The target is the DDE Tnp4 domain of the human putative nuclease HARBI1: VDCIHVAIKAPNAEDLSYVNRKGLHSLNCLMVCDIRGTLMTVETNWPGSLQDCAVLQQSSLSSQFEAGMHKDSWLLGDSSFFLRTWLMTPLHIPETPAEYRYNMAHSATHSVIEKTFRTLCSRFRCLDGSKGALQYSPEKSSHIILACCVLHN

The starting binder is a nanobody (VHH), numbered sequentially along its chain: ELQLVESGGGLVQAGGSLTVSCAASGFTIILYTMGWSRQAPGKERELVAYINGLGNAFYEDTVKGRFTISRDNAKNTLYLQMNSLKPEDTAMYYCARPNIGLPSRLYWGQGTQVTVSG

Co-folded model of the target and the binder:
Amino acid sequence: VDCIHVAIKAPNAEDLSYVNRKGLHSLNCLMVCDIRGTLMTVETNWPGSLQDCAVLQQSSLSSQFEAGMHKDSWLLGDSSFFLRTWLMTPLHIPETPAEYRYNMAHSATHSVIEKTFRTLCSRFRCLDGSKGALQYSPEKSSHIILACCVLHN
Amino acid sequence: ELQLVESGGGLVQAGGSLTVSCAASGFTIILYTMGWSRQAPGKERELVAYINGLGNAFYEDTVKGRFTISRDNAKNTLYLQMNSLKPEDTAMYYCARPNIGLPSRLYWGQGTQVTVSG
């Protein structure tokens, strides 16, 4: 699990809910992929002012795991998320050889979604913030992002 | 104005089938993970099924294999097809969208009653 910001045009001059910590207007998109980089979960409608941990905590994905709908599985997330019984995060200060091996294994597995994001932005350049922002409303921008995710799969 | 209106509930015999519907207005359902929850008398509300924008569906264990969640994007409508109904499925069924302008994780409509007689 991870989040990616997709830049959008400001929806109106007074609405700061889409302004992220870099001062840009964005949607914060929550995504889960499998080991092949196939997207399994996408939520493209979160305002850019919400941090990744808040997005996950408020998401339907969190509700599903806490309701026991995914009993034999769990997620890997980076250090921006809080540890849960269903969410593995890196150890902040590894001390033993076993703890370093855990962090290495976690990083190797979690890197799949980072590669997936790079592939997605490379194929659908409208999602790459360095190439400019989507010039649409948040709802239409969310729909465009979802369509890119469907085509990626 | 955002609205979720459930319908299609009723009385059905054990082993029977029923489909409940949720008409959504004010937003586009494909852009959200949509779900059904239920509340039986004297019990807490429980999550039943979700469907995300990619079309992947997830089910609570006791309904898996019997219930199917789906949506019709042209009608902006969510469905729950319930087969092999049991008396313990008797509940008020609610359609849900997370974060519909409120701090709660789930926002739901007024509900539709499903009663399974045995």
């Amino acid at each position: 699990v991870d989040c990616i910001h997709v830049a959008i045009k400001a929806p109106n001059a007074e609405d700061l809910s889409y302004v992220n910590r870099k001062g840009l207007h964005s949607l914060n998109c929550l995504m889960v992929c499998d080991i092949r980089g196939t997207l399994m979960t996408v939520e493209t409608n979160w305002p850019g002012s919400l941090q990744d941990c808040a997005v996950l905590q408020q998401s339907s994905l969190s509700s599903q795991f806490e309701a026991g709908m995914h009993k034999d599985s769990w997620l890997l997330g980076d250090s921006s998320f809080f540890l849960r019984t269903w969410l593995m995060t890196p150890l902040h200060i590894p001390e033993t050889p076993a703890e370093y091996r855990y962090n290495m294994a976690h990083s190797a597995t979690h890197s799949v979604i980072e590669k997936t994001f790079r592939t997605l932005c490379s194929r659908f350049r409208c999602l790459d913030g360095s190439k400019g922002a989507l010039q649409y409303s948040p709802e239409k921008s969310s729909h465009i992002i979802l369509a890119c995710c469907v085509l990626h799969n | 104005e955002l609205q979720l209106v459930e319908s299609g509930g009723g009385l059905v015999q054990a082993g029977g089938s029923l489909t409940v519907s949720c008409a959504a207005s004010g937003f586009t359902i494909i852009l959200y993970t949509m779900g059904w929850s239920r509340q039986a008398p004297g019990k807490e509300r429980e999550l039943v099924a979700y469907i995300n924008g990619l079309g992947n569906a997830f089910y609570e264990d006791t309904v898996k294999g019997r219930f199917t969640i789906s949506r019709d994007n042209a009608k902006n409508t969510l469905y729950l097809q319930m087969n092999s109904l049991k008396p313990e499925d008797t509940a008020m069924y609610y359609c849900a969208r997370p974060n519909i302008g409120l701090p709660s994780r789930l926002y739901w409509g007024q509900g539709t009653q499903v009663t399974v007689s045995g």

All structures and binding changes described here are computational predictions, not experimental observations.

Per the model, the binder mutant T33→K/N52→I probably has far lower affinity than the starting design, which serves as the baseline. In CDR1, T33 hydrogen-bonds to target E43 and S60, and in CDR2, N52 bonds to the backbone of target M40. Lysine is much longer than threonine, and an isoleucine side chain cannot hydrogen-bond. Either could be responsible, but the mutant cannot be placed reliably on the target.

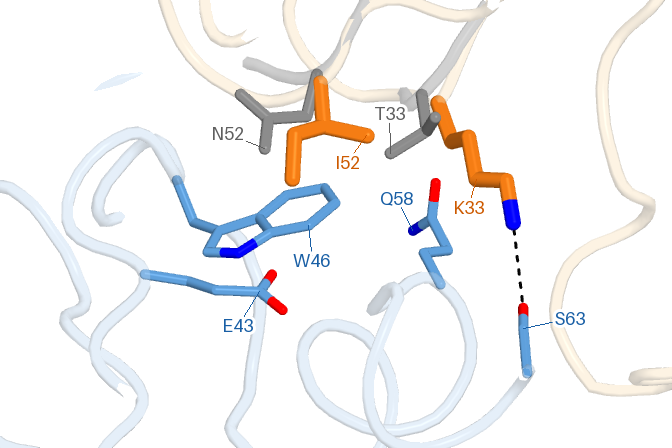
T33→K/N52→I with target E43, W46, Q58 and S63, the previous binder overlaid on the new pose (old side chains gray, new ones orange, target residues blue). Throughout, dashed lines are the polar contacts of just the one model drawn; only those that persist from model to model count as bonds in the text.

With N52→H alone, predicted binding comes out much weaker than for the baseline, and the binding mode is uncertain. Histidine is still polar, so the bond to the target M40 backbone may depend on the size and geometry of asparagine's amide.

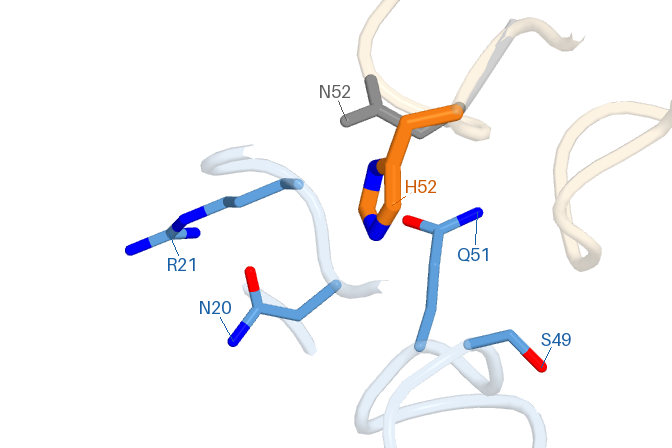
N52→H with target N20, R21, S49 and Q51, the previous binder overlaid on the new pose.

The binder carrying I30→W/N52→F is predicted to underperform the baseline by a wide margin. Large aromatic rings replace both the CDR1 isoleucine lying against target L146 and the asparagine bonded to target M40. No dependable pose emerges, though the result fits a need for N52 and leaves the effect of W30 unknown.

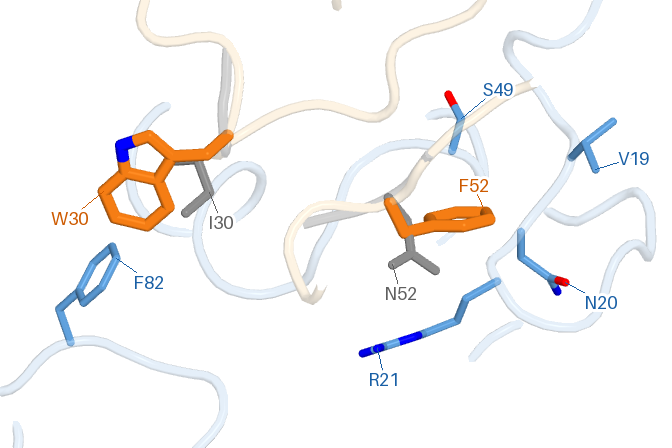
I30→W/N52→F with target V19, N20, R21, S49 and F82, the previous binder overlaid on the new pose.

As far as modelled binding goes, L31→I/I100→P is beneficial, and this mutant becomes the baseline. In CDR1, I31 keeps leucine's backbone hydrogen bond to target N45 and its packing against target E139, S142 and H143. In CDR3, where I100 makes no consistent contact, P100 rests against target N45 and W46. Proline may stiffen the loop while offering its ring to the tryptophan, although the replacements are not separated here. Binder S104 also gains a hydrogen bond to target Q58, while binder T33 loses its bond to target S60.

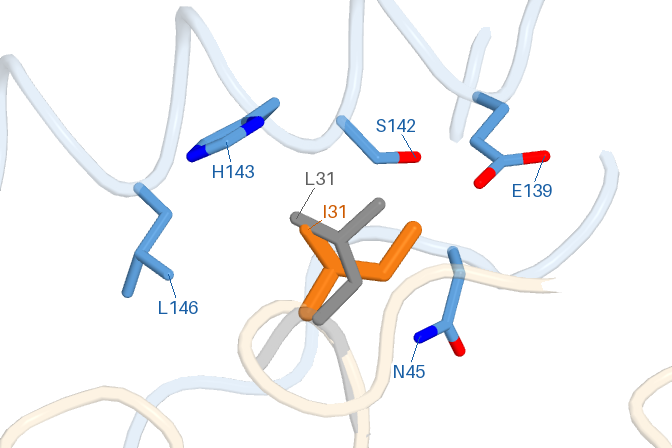
L31→I with target N45, E139, S142, H143 and L146.

The computed outcome of I31→H/P100→V is a large loss of binding, with no trustworthy pose. Histidine puts a polar ring where an aliphatic chain fits against the target helix bearing E139, S142 and H143, and valine removes the proline ring beside target W46. Either change could unsettle the interface.

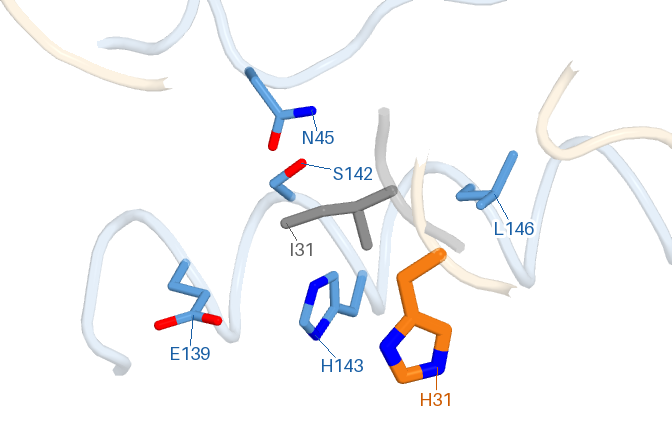
I31→H with target N45, E139, S142, H143 and L146.

According to the model, T28→S/N52→D probably lowers affinity. In CDR1, S28 retains the backbone bond to target E139, but its side chain bonds to target H143 instead of E139. D52 only grazes target M40 and T41, and the bond to the M40 backbone disappears. Aspartate has asparagine's shape without its donor NH2 group, a plausible source of the loss.

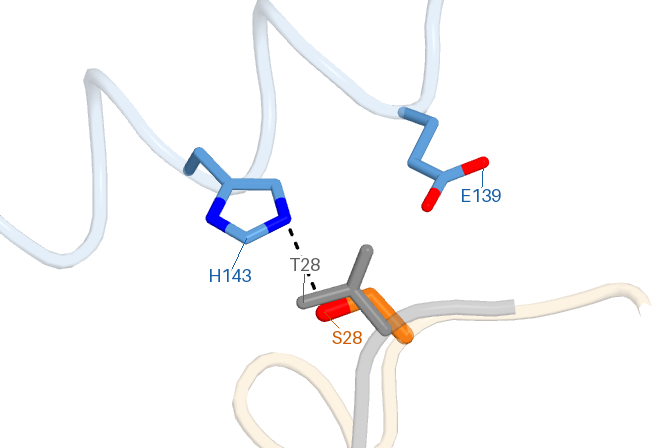
T28→S with target E139 and H143.

With L54→Y, computed binding is far weaker than for the baseline. This CDR2 leucine nestles among target L39, M40, T41, V42, C149 and V150, a largely hydrophobic pocket. Tyrosine is probably too long or too polar for it, although the mutant's placement is too uncertain to confirm this.

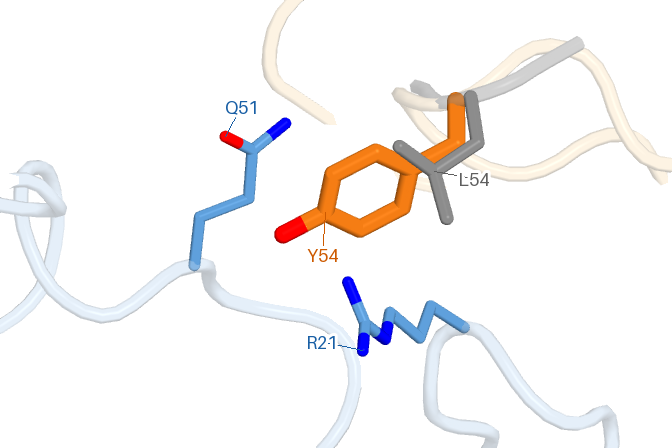
L54→Y with target R21 and Q51, the previous binder overlaid on the new pose.

The mutant carrying I31→Q/S104→H falls far short of the baseline in predicted binding, and its contacts cannot be assigned with confidence. Histidine replaces the small CDR3 serine bonded to target Q58, and glutamine replaces the isoleucine against target E139, S142 and H143. Both polar residues tried at binder position 31 accompany large losses, suggesting an aliphatic preference, but neither is tested alone.

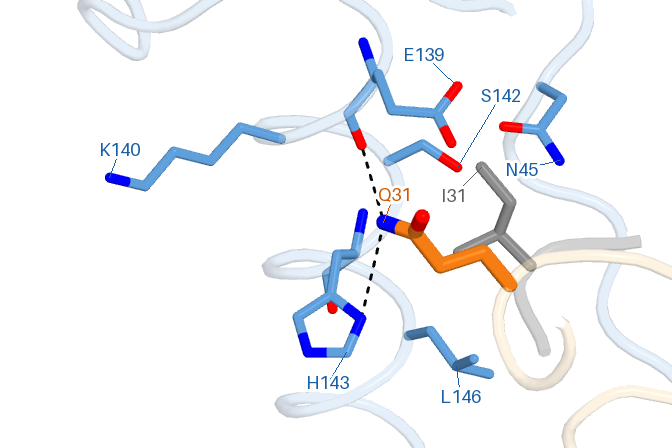
I31→Q with target N45, E139, K140, S142, H143 and L146.

For predicted binding, N99→D is neutral, and the baseline is kept. Either residue at this CDR3 position only brushes target W46, so the added charge presumably has little to act on. Elsewhere, binder T33 regains its bond to target S60 and binder S104 loses its bond to target Q58.

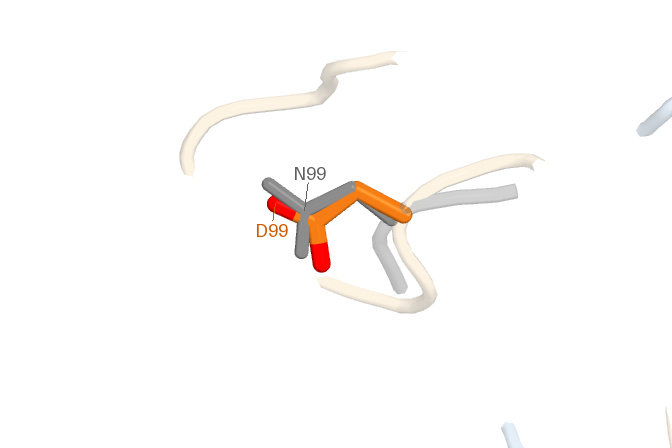
N99→D, with no target residue near enough to be drawn.

The expected outcome of G53→P/N56→I is no real change in binding, so neither CDR2 replacement is retained. P53 lies against target V42 and L146, whereas glycine scarcely reaches L146. I56 trades a hydrogen bond to the target M40 backbone for packing against that residue. These effects may be small or may cancel.

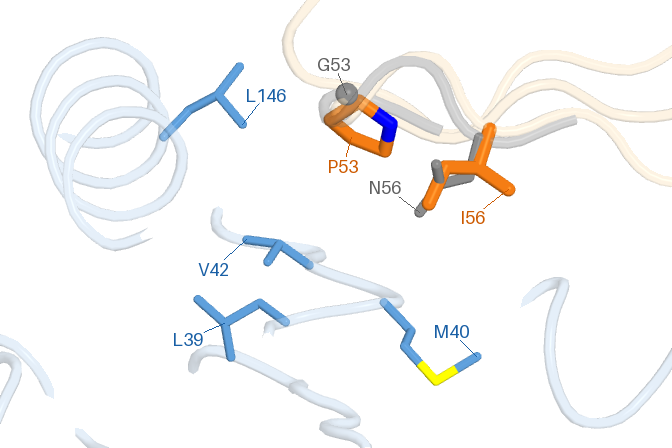
G53→P/N56→I with target L39, M40, V42 and L146.

Per the model, T28→D/I31→L probably does not alter affinity, and the baseline stands. D28 gives up threonine's bonds to target E139 and brings a like charge near it, but bonds to and rests against target H143, perhaps in compensation. L31 makes the same contacts as I31. That leucine can return without evident cost hints that binder P100 underlies the earlier gain.

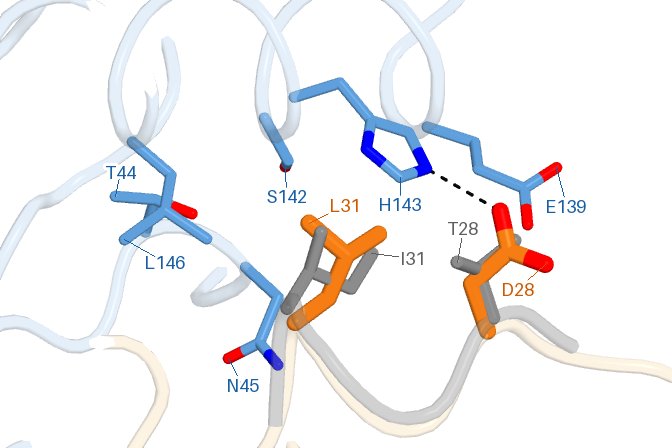
T28→D/I31→L with target T44, N45, E139, S142, H143 and L146.

With G53→P alone, modelled binding comes out about equal to the baseline, which keeps its glycine. Proline again makes fuller contact with target L146, but binder I30, L47 and F58 lose contact with target H143, A67 and Q64, respectively. The ring seems to fit without offering a net advantage.

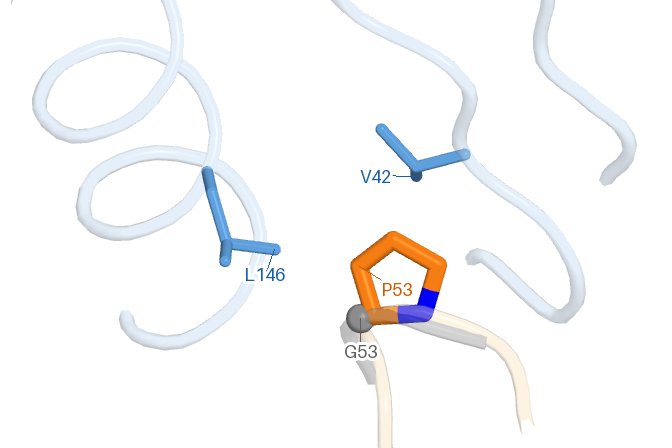
G53→P with target V42 and L146.

The binder bearing Y32→H/L54→I is predicted to underperform the baseline. In CDR1, H32 keeps tyrosine's contact with target N45 and adds a hydrogen bond, while neighboring I31 loses its backbone bond to that residue. I54 still meets target L39, M40 and V42 but no longer fits against T41, C149 or V150. Branching closer to the backbone may leave this pocket incompletely filled, although H32 could share responsibility.

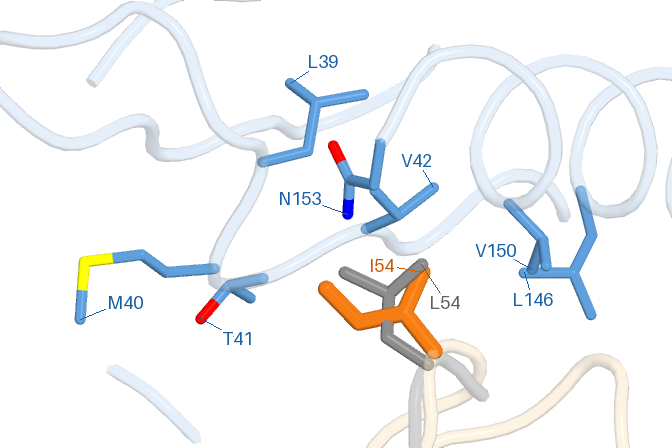
L54→I with target L39, M40, T41, V42, L146, V150 and N153.

In terms of computed binding, T28→D/L106→Y is beneficial, and both replacements enter the baseline. D28 again engages target H143 despite the nearby charge of E139. In CDR3, L106 has no persistent partner, whereas Y106 hydrogen-bonds to target S63. Adjacent binder R105 gains bonds to target S63 and the Q57 backbone and takes over from binder S104 against target Q58. Since D28 also appears in a neutral mutant, these CDR3 contacts are the likelier explanation.

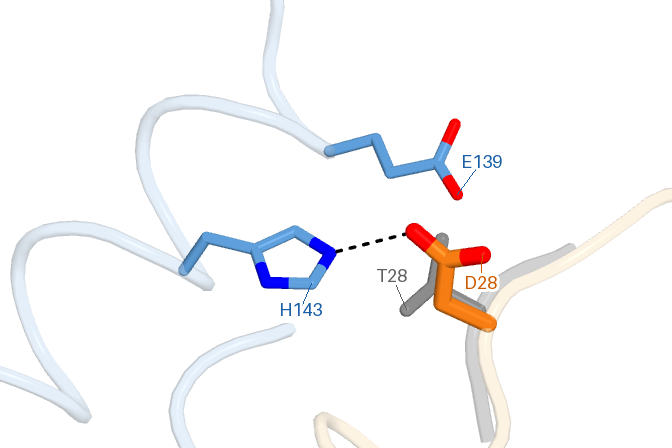
T28→D with target E139 and H143.

The predicted result of N56→V/F58→H is essentially unchanged binding, leaving the baseline in place. In CDR2, V56 loses the bond to the target M40 backbone and hardly meets that residue. H58 keeps phenylalanine's contact with target H70 but not with Q64. Neither original side chain appears essential.

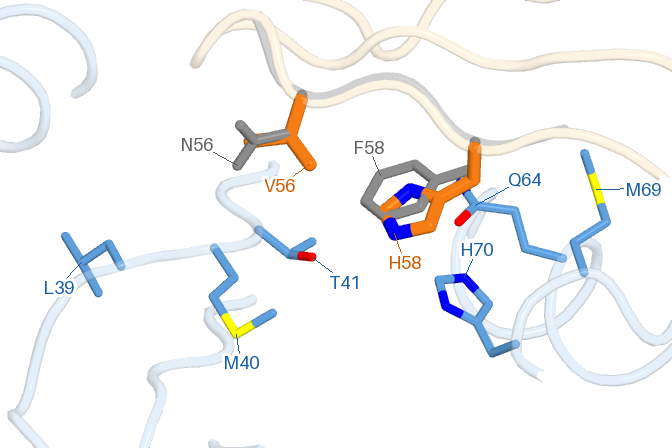
N56→V/F58→H with target L39, M40, T41, Q64, M69 and H70.

The model suggests that N56→W/F58→S probably leaves affinity unchanged, and the pair is not adopted. W56 leans on target M40 in place of the hydrogen bond, while S58 exchanges aromatic packing against target Q64 and H70 for a hydrogen bond to Q64. Both positions seem to accept very different sizes.

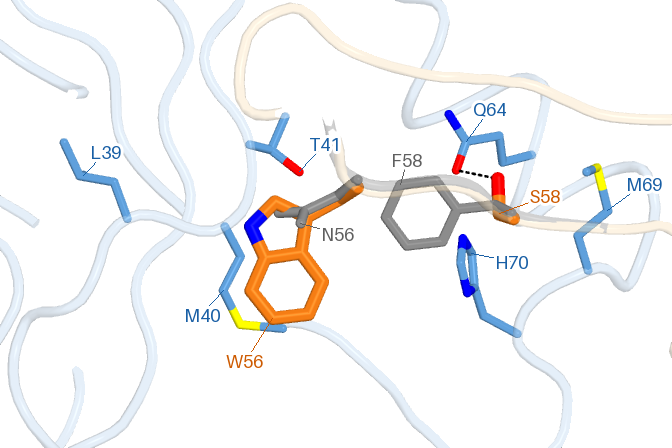
N56→W/F58→S with target L39, M40, T41, Q64, M69 and H70.

With F58→G, predicted binding comes out stronger, and the mutant becomes the baseline. Glycine forfeits the ring's contacts with target Q64 and H70 and only skims M69, so its own contacts do not explain the gain. However, binder framework residue L47 now reaches target Q64 and M69, and binder D28 gains a backbone bond to target E139. Removing the side chain entirely, or freeing the backbone, may allow a fit that histidine and serine do not.

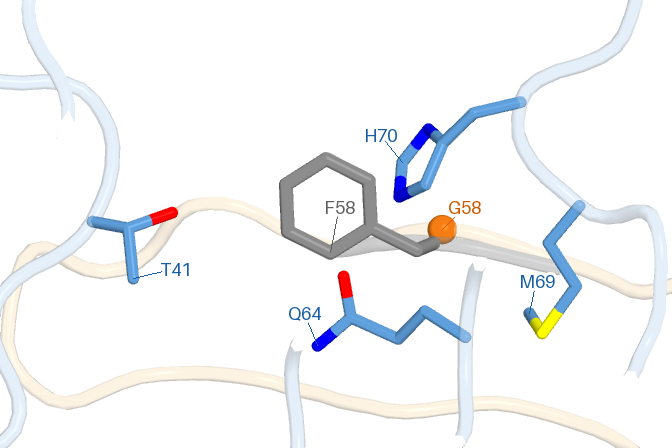
F58→G with target T41, Q64, M69 and H70.

The binder carrying the reversion Y106→L underperforms the baseline in modelled binding. Leucine cannot supply the hydrogen bond to target S63 and finds no lasting contact, and binder L47, Y50 and L54 lose contact with target A67, H70 and C149, respectively. New CDR3 contacts with target P47, L50 and Q58 apparently do not compensate. This single replacement isolates a contribution from Y106, which is retained.

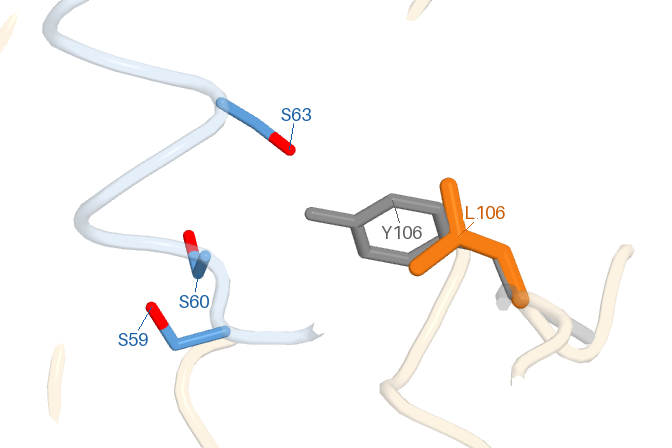
Y106→L with target S59, S60 and S63.

The best design overall carries T28→D/L31→I/F58→G/I100→P/L106→Y and is predicted to bind far better than the starting design: ELQLVESGGGLVQAGGSLTVSCAASGFDIIIYTMGWSRQAPGKERELVAYINGLGNAGYEDTVKGRFTISRDNAKNTLYLQMNSLKPEDTAMYYCARPNPGLPSRYYWGQGTQVTVSG

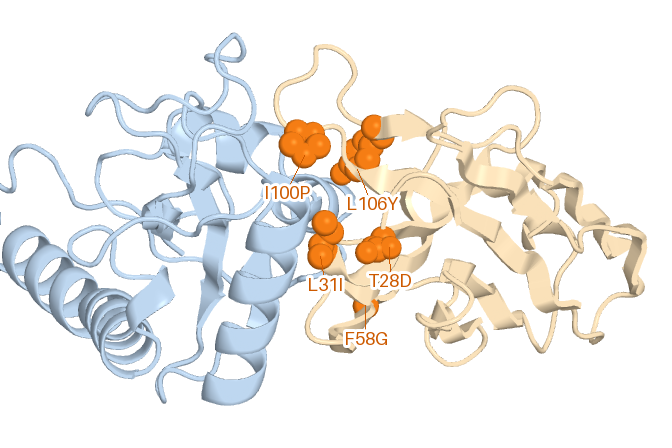
The whole final complex, with the target pale blue, the binder pale orange and side chains differing from the start as orange spheres.

Against this target, the predictions favor closely fitting aliphatic side chains combined with well-placed hydrogen bonds. In CDR2, they favor leucine at 54 for the pocket formed by target L39 to V42 and C149, and asparagine at 52 for the target M40 backbone. In CDR1, isoleucine or leucine at 31 suits target E139, S142 and H143, with threonine or aspartate acceptable at 28. In CDR3, the preferred arrangement has proline at 100 against target N45 and W46, and tyrosine at 106 bonded to target S63. Alongside them, binder R105 bonds to the target backbone from Q57 to S59 and forms a salt bridge with target E66.

Glycine is favored at binder position 58, with binder L47 and Y50 covering the surface around target Q64 and M69. Binder positions 53, 56 and 99 tolerate the replacements tried without predicted benefit. The predictions argue against replacing binder N52, enlarging or reshaping L54, or returning Y106 to leucine. Less firmly, because the evidence comes from paired replacements, they also disfavor polar side chains at binder position 31.